Q: The target is a sulfurtransferase TusA family protein from Myxococcota, and the binder is a nanobody. What are the two starting sequences?

A: Every structure and every verdict here comes from computation, not from a measurement of binding.

Target: MAAHELDCKGLNCPMPIVRLSQAMRRLTAGEVIVIEADDPAFRADLEAWVRRFGHVIETFDAVTDRIVRATVKKS

Starting binder: QVQLVESGGGLVQAGGSLRLSCAASGSISDFELVGWYRQAPGKQRELVAAIVPGLKPYYADSVKGRFTLSRDNAKNTVYLQMNSLKPEDTAVYYCNVEADGEYWGQGTQVTVSS

Structure prediction before any mutation:
């Protein structure tokens, strides 16, 4: 169960990743955060960001045609 | 420990330009986020522009096309080029670096007269 959640629906990229980066500072390694977003570029931005910082996308689900939900683990 | 010093603020006529600088005492090449915030009197501090490594720069809608964020790693310096300034850009501008901790500069005043 995620201890942290971010609602980034309505935010244009890269703002969801800006919010995620800021939230990650408050996590320790192994903790997860769940983020929802609906900007079409979100997946690509998230993949680039986790690759750079060594985090892990644990799940990536389509909630609706536009809204996605990702669970991201801090490494 | 990183120390941040902003400079480049001042008084400028509407339509003019300023370049803000944020000099860091430590390397900023390992940052998680570098950004510029501003706070006008009576308003909340707002994020104006930010860089997250690997992503395109973020700009608030109110400044898109007018402000450009850049950095010079050799000088450990981040810049905010502000063009086509408007009176509503009047604020104290703060540099922010998020890395192994959260670091802020002391702020630099930008005043745009009509």
């Amino acid at each position: 169960m995620a201890a942290h959640e971010l609602d980034c629906k309505g935010l244009n990229c890269p703002m969801p990743i800006v919010r995620l980066s800021q939230a990650m500072r408050r996590l320790t390694a192994g903790e997860v955060i769940v983020i929802e977003a609906d900007d079409p570029a979100f997946r690509a931005d998230l993949e680039a960001w986790v690759r750079r910082f060594g985090h892990v996308i644990e799940t990536f689900d389509a909630v609706t045609d536009r809204i996605v939900r990702a669970t991201v683990k801090k490494s | 420990q990183v120390q941040l010093v902003e400079s480049g603020g001042g008084l400028v006529q509407a339509g003019g330009s300023l370049r803000l600088s944020c000099a860091a005492s430590g390397s900023i090449s390992d940052f998680e986020l570098v950004g510029w915030y501003r706070q006008a009197p009576g308003k909340q501090r707002e994020l104006v522009a930010a860089i997250v490594p690997g992503l395109k720069p973020y700009y608030a809608d109110s400044v898109k096309g007018r402000f450009t964020l850049s950095r010079d790693n050799a000088k450990n310096t981040v810049y905010l080029q502000m063009n086509s300034l408007k009176p509503e850009d009047t604020a104290v501008y703060y540099c922010n670096v998020e890395a192994d901790g959260e670091y802020w500069g002391q702020g630099t005043q930008v005043t745009v007269s009509s």

Q: Take L55V first. The binder's L55 is in CDR2 and rests against the target's P14, I17 and D45. Had L55V been chosen, would the binder be expected to hold the target more firmly?

A: No, less firmly, by a plain margin in the predictions. The model no longer places residue 55 reliably against the target. V55 is also nonpolar, so greasiness isn't what is lost. It is shorter than leucine, and probably fills the space beside P14 and I17 less well. L55 stays.

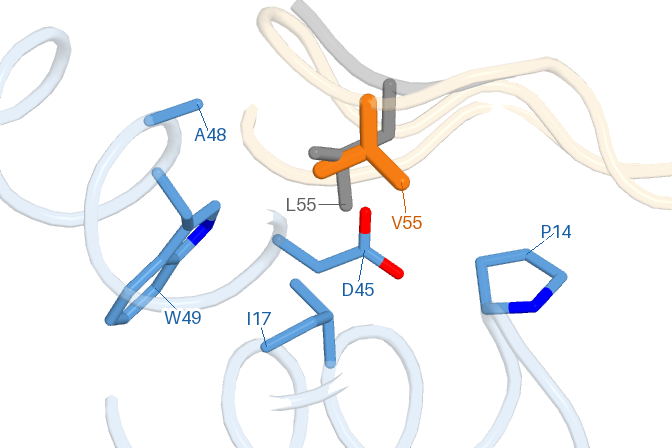
Close-up of L55V, with the old side chain in gray, the new one in orange, and the target's P14, I17, D45, A48 and W49 in blue. Here and below, any dashes link polar atoms that lie close in one sampled model; the text goes by what most predictions agree on, which may be fewer bonds.

Q: Next, E32D, still on the starting design. The binder's E32 is in CDR1 and lies against the target's F53. After this mutation, is the binder predicted to attach better than before?

A: No, about as before. D32 makes only light contact with the target's S21, R25 and F53. Aspartate keeps glutamate's negative charge on a shorter side chain, which may be why so little changes in the prediction. The starting design remains the current lead.

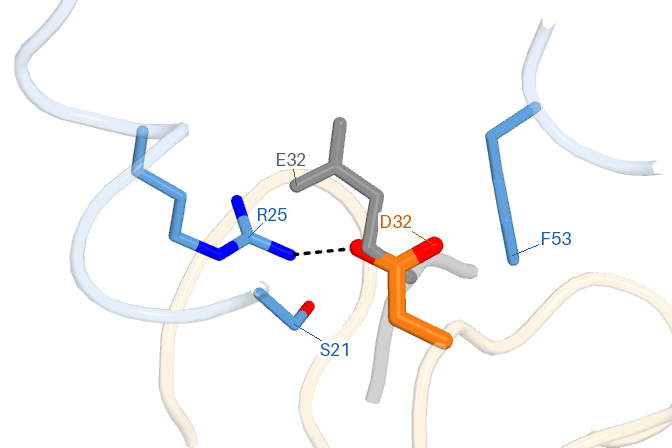
Close-up of E32D, with the target's S21, R25 and F53.

Q: Now two mutations together, E32P+Y58Q. The binder's E32 touches the target's F53, while Y58, in CDR2, lies over P14 and M15. How does the pair change predicted binding?

A: It erodes it, plainly. Neither P32 nor Q58 is placed with any confidence at the interface. Proline removes the acid from position 32, and glutamine replaces an aromatic ring with a polar chain beside nonpolar residues, so either could plausibly do harm. As they are made together, the loss can't be assigned to one of them. Neither is kept.

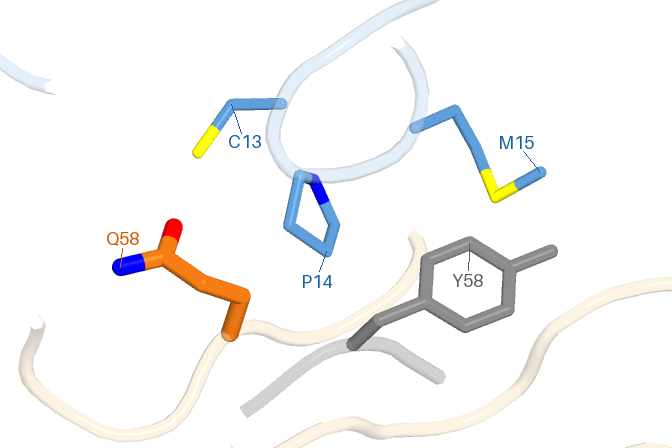
Close-up of Y58Q, from the design that also carries E32P, with the target's C13, P14 and M15.

Q: What about E102Y? The binder's E102 is in CDR3 and only grazes the target's R25. Does the mutation confer improved recognition in the predictions?

A: No, predicted recognition plainly worsens. The model gives no dependable position for Y102 against the target. Tyrosine is much bulkier than glutamate and has no negative charge to offer R25; the bulk may be hard to fit here. E102 stays for now.

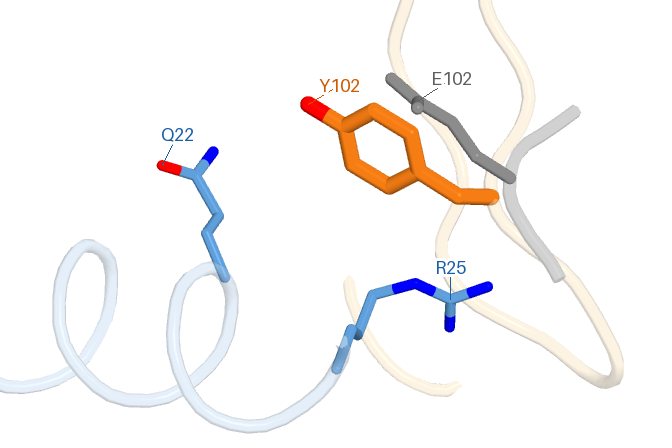
Close-up of E102Y, with the target's Q22 and R25.

Q: The same position again, with a different residue: E102N. The old contact is still E102's light touch on the target's R25. Had E102N been chosen, would the binder be expected to hold on more firmly?

A: Yes, much more firmly, according to the predictions. Yet N102 itself has no lasting contact with the target. Instead, the whole binder settles in a shifted pose. The binder's D30, in CDR1, now forms a salt bridge with the target's R25, and its backbone hydrogen-bonds to the same residue. E32 gains contact with S21.

There are losses too: P53 leaves R52, L55 leaves P14, and Y58 leaves M15. Asparagine is smaller than either glutamate or tyrosine, which may let the binder settle differently, but the contacts don't prove that. The design with N102 becomes the current lead.

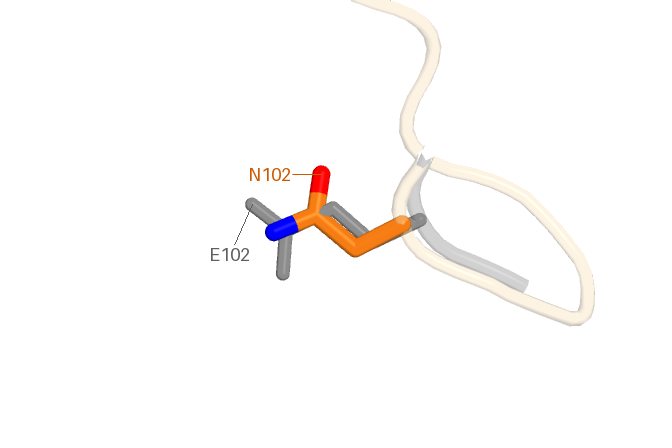
Close-up of E102N, with the old binder laid onto the new pose and no target residue near enough to be drawn.

Q: On that lead, consider G54M. The binder's G54 is in CDR2, at the edge of the target's A48, W49, R52 and F53, with only slight contact. After this mutation, is the binder predicted to attach better?

A: No, it is predicted to attach far less well. M54 has no reliable place in the model. Glycine has no side chain, so methionine puts a long one where there was none, and the likeliest reading is that it crowds the CDR2 loop or the target's helices. G54 stays.

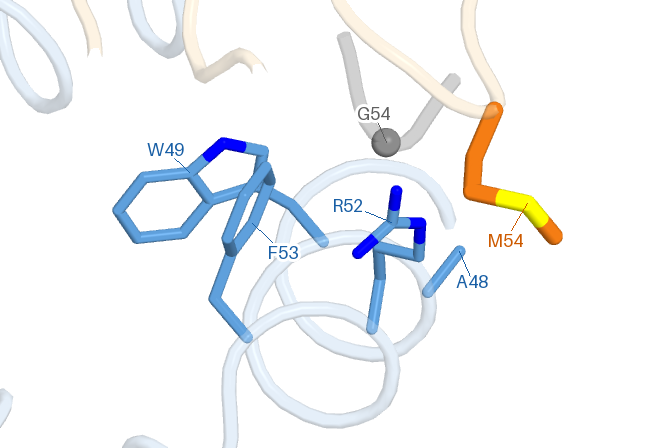
Close-up of G54M, with the target's A48, W49, R52 and F53.

Q: Then L33M. The binder's L33 is in CDR1 and sits against the target's V18. How does L33M change predicted binding?

A: It boosts it, by a plain margin. M33 keeps the contact with V18 and adds one with M15. Methionine is as nonpolar as leucine but longer and more flexible, which probably helps it reach both.

CDR3 adjusts as well: E98 gains a hydrogen bond to the target's Q22, while the one from A99's backbone to Q22 is lost. M33 is carried forward, and this design is the current lead.

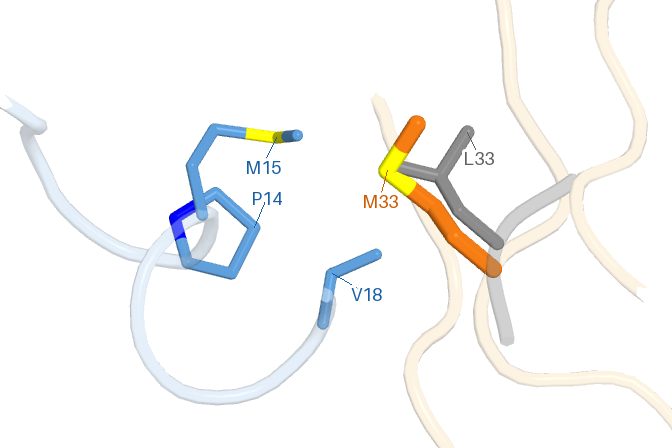
Close-up of L33M, with the target's P14, M15 and V18.

Q: Y58H goes onto this lead. In the current pose, the binder's Y58 covers the target's C13 and P14. Does the mutation confer improved recognition in the predictions?

A: No; predicted recognition is unaffected. H58 still lies on P14 but gives up C13. Histidine is smaller than tyrosine, yet it is also a flat ring, and that may be enough to cover the proline. With nothing gained, Y58 stays.

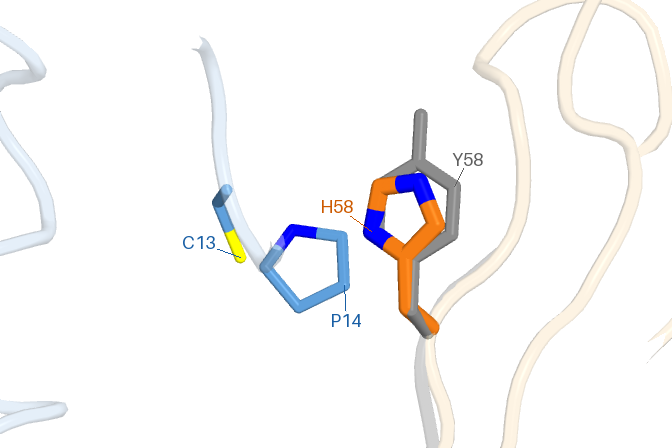
Close-up of Y58H, with the target's C13 and P14.

Q: E32D can be asked about again, since the pose has changed. The binder's E32 now touches the target's S21, Q22 and R25, and forms a salt bridge with R25. Had E32D been chosen here, would the binder be expected to hold on more firmly?

A: No, about as firmly as before, in the predictions. D32 keeps the salt bridge with R25 and the contacts with S21 and Q22, and adds a hydrogen bond to S21. Nearby, A99's backbone regains its hydrogen bond to Q22 while E98 loses its own. The acid is preserved, and that is probably what counts most here. On its own, the mutation isn't carried forward.

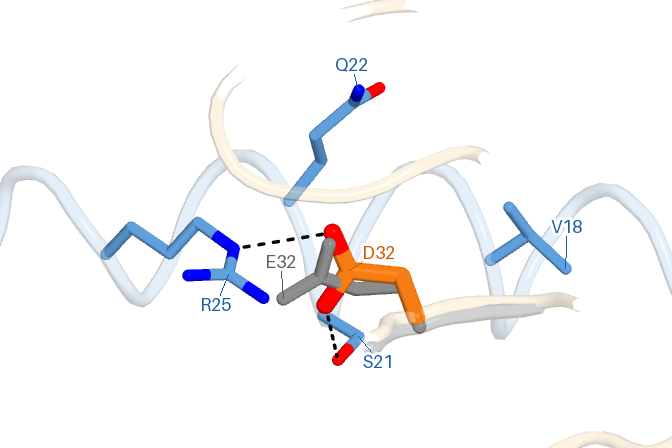
Close-up of E32D on the later lead, with the target's V18, S21, Q22 and R25.

Q: Back to CDR2, with L55Y. The binder's L55 now rests on the target's I17 and D45. After this mutation, is the binder predicted to attach better than before?

A: No, it is predicted to attach far less well. Y55 can't be placed with confidence. Valine, which is smaller, also did worse here on the starting design, so the site seems to suit leucine's size, and a large ring is probably too much for it. L55 stays.

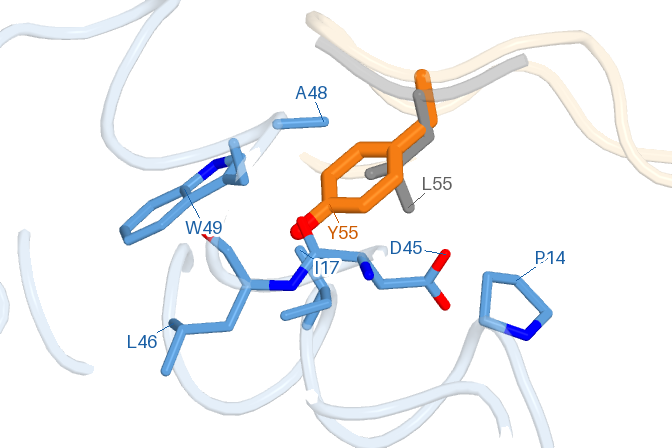
Close-up of L55Y, with the variant laid onto the earlier design's pose beside the target's P14, I17, D45, L46, A48 and W49.

Q: Another mutation at position 58 is Y58F. The binder's Y58 still covers the target's C13 and P14. How does Y58F change predicted binding?

A: It leaves it as is. F58 keeps both contacts. Phenylalanine is tyrosine without the hydroxyl, so that group appears to add little here; the ring seems to do the work. Y58 stays, and the lead is unchanged.

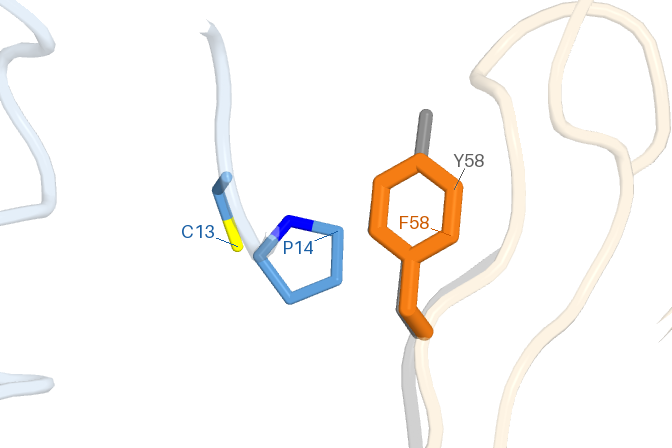
Close-up of Y58F, with the target's C13 and P14.

Q: Now a pair, E32D+E98R. The binder's E32 has its salt bridge with the target's R25 and contacts with S21 and Q22, while E98, in CDR3, hydrogen-bonds to Q22. Does the pair confer improved recognition in the predictions?

A: Yes, predicted recognition plainly improves. D32 behaves as it did alone, keeping the salt bridge and adding the hydrogen bond to S21. R98 gives up the bond to Q22 and lies along the target's M15 and V18, while M33 lets go of M15. A99's backbone takes up the hydrogen bond to Q22.

E32D alone made no real difference on this same lead, so the gain points to E98R, or to the two working together; E98R alone isn't tested. Arginine's long carbon chain can cover nonpolar residues, which probably helps. Both mutations are carried forward in the new lead.

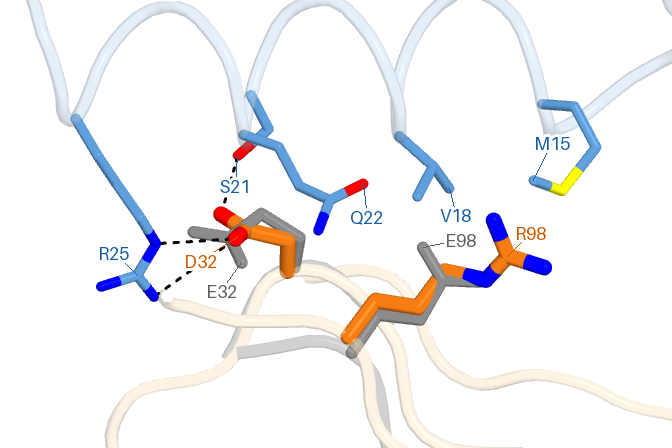
Close-up of E32D+E98R, with the target's M15, V18, S21, Q22 and R25.

Q: D30L comes next. The binder's D30, in CDR1, has a salt bridge with the target's R25, and its backbone hydrogen-bonds to R25 too. Had D30L been chosen, would the binder be expected to hold on more firmly?

A: No, far less firmly, in the predictions. The backbone hydrogen bond survives, but the salt bridge is gone. R98 also shifts, gaining contact with Q22 and losing M15. The likely problem is a greasy side chain facing a charged arginine. D30 stays.

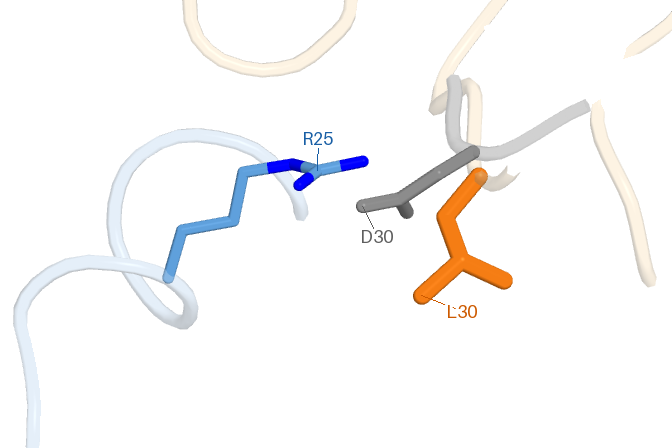
Close-up of D30L, with the target's R25.

Q: D30Q changes the same residue, with the same two links to the target's R25 at stake. After this mutation, is the binder predicted to attach better than before?

A: No, about as before. Q30 also loses the salt bridge and keeps the backbone hydrogen bond, just as L30 does, yet the predicted cost of leucine is absent. So the salt bridge alone can't explain the result with leucine. Glutamine is uncharged but polar, and polarity may be what this spot needs. D30 stays in the lead.

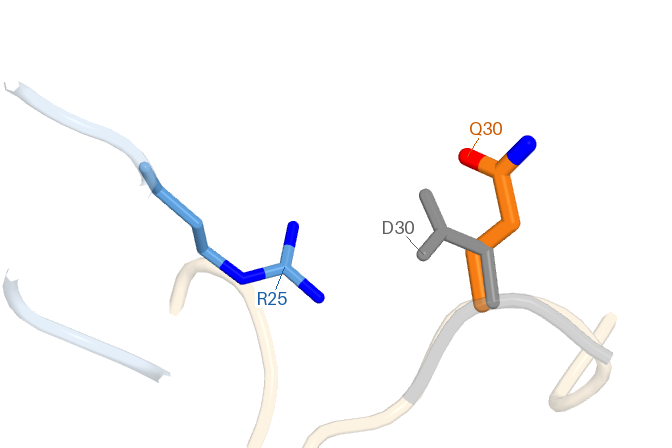
Close-up of D30Q, with the target's R25.

Q: Does D32N fare similarly? The binder's D32 has a salt bridge with the target's R25, a hydrogen bond to S21, and contact with Q22. How does D32N change predicted binding?

A: It erodes it badly. N32 has no trustworthy position in the model. Asparagine is almost the same size as aspartate but carries no charge, so the missing negative charge opposite R25 is the natural suspect. D32 stays.

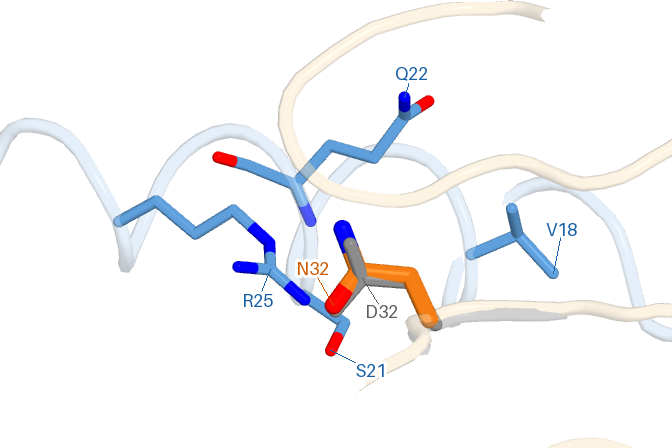
Close-up of D32N, with the variant laid onto the earlier design's pose beside the target's V18, S21, Q22 and R25.

Q: And G54R? The binder's G54 still only brushes the target's A48, W49 and R52. Does the mutation confer improved recognition in the predictions?

A: No, predicted recognition worsens greatly, even though the contacts look richer. R54 lies against the target's R52 and F53, its backbone hydrogen-bonds to R52, and L55 gains W49. The contacts don't explain the loss. Two arginines side by side would repel, but uncharged methionine failed here too, so a side chain of any kind may be the trouble. G54 stays.

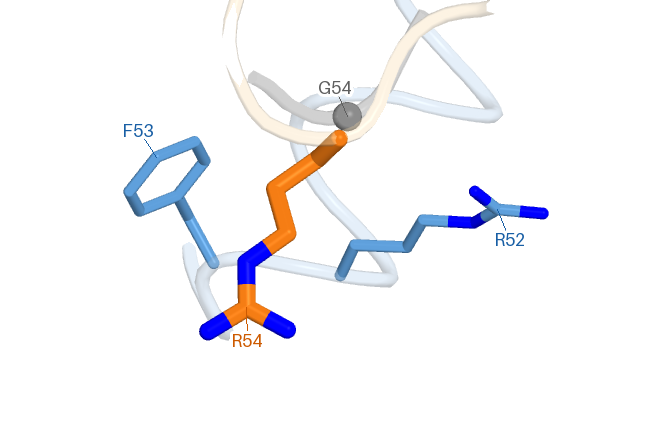
Close-up of G54R, with the target's R52 and F53.

Q: Which design is the overall best, then?

A: The one carrying E102N, L33M, E32D and E98R, which is predicted to bind far better than the starting design.

Final binder: QVQLVESGGGLVQAGGSLRLSCAASGSISDFDMVGWYRQAPGKQRELVAAIVPGLKPYYADSVKGRFTLSRDNAKNTVYLQMNSLKPEDTAVYYCNVRADGNYWGQGTQVTVSS

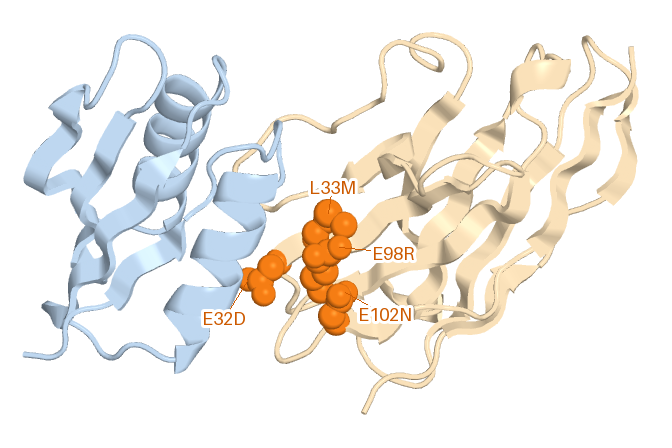
The whole final complex, with the target in pale blue, the binder in pale orange, and the side chains that differ from the start as orange spheres.

Q: What does this target want from a binder?

A: The predictions favor an acid at binder position 32, facing the target's R25 and S21. Aspartate and glutamate serve about equally, while asparagine does badly. Position 30, also near R25, tolerates aspartate or glutamine but not leucine, so it should stay polar.

The target's nonpolar patch around P14, M15, I17 and V18 wants well-fitted cover. Methionine is preferred to leucine at position 33. Leucine is the best residue tried at 55, where both valine and tyrosine lose out. An aromatic ring suits 58: tyrosine, phenylalanine and histidine score alike, and glutamine was seen only alongside E32P, so its own effect is unknown. Arginine at 98 looks helpful over M15 and V18, though it was tested only together with E32D.

Two positions matter without gripping much themselves. Glycine is favored at 54, where methionine and arginine are both predicted to be very costly. Asparagine is favored at 102, where glutamate is weaker and tyrosine weaker still, perhaps because the smaller residue lets the binder settle into its better pose.

In the final model, A99's backbone also hydrogen-bonds to the target's Q22, and L47, V52 and P53 add nonpolar contacts, but no mutation tests those four.

What to avoid, then, is losing the negative charge at 32, putting a greasy residue at 30, or adding a side chain at 54. The G54R result adds a caution: more contacts in a model don't guarantee a better predicted binder.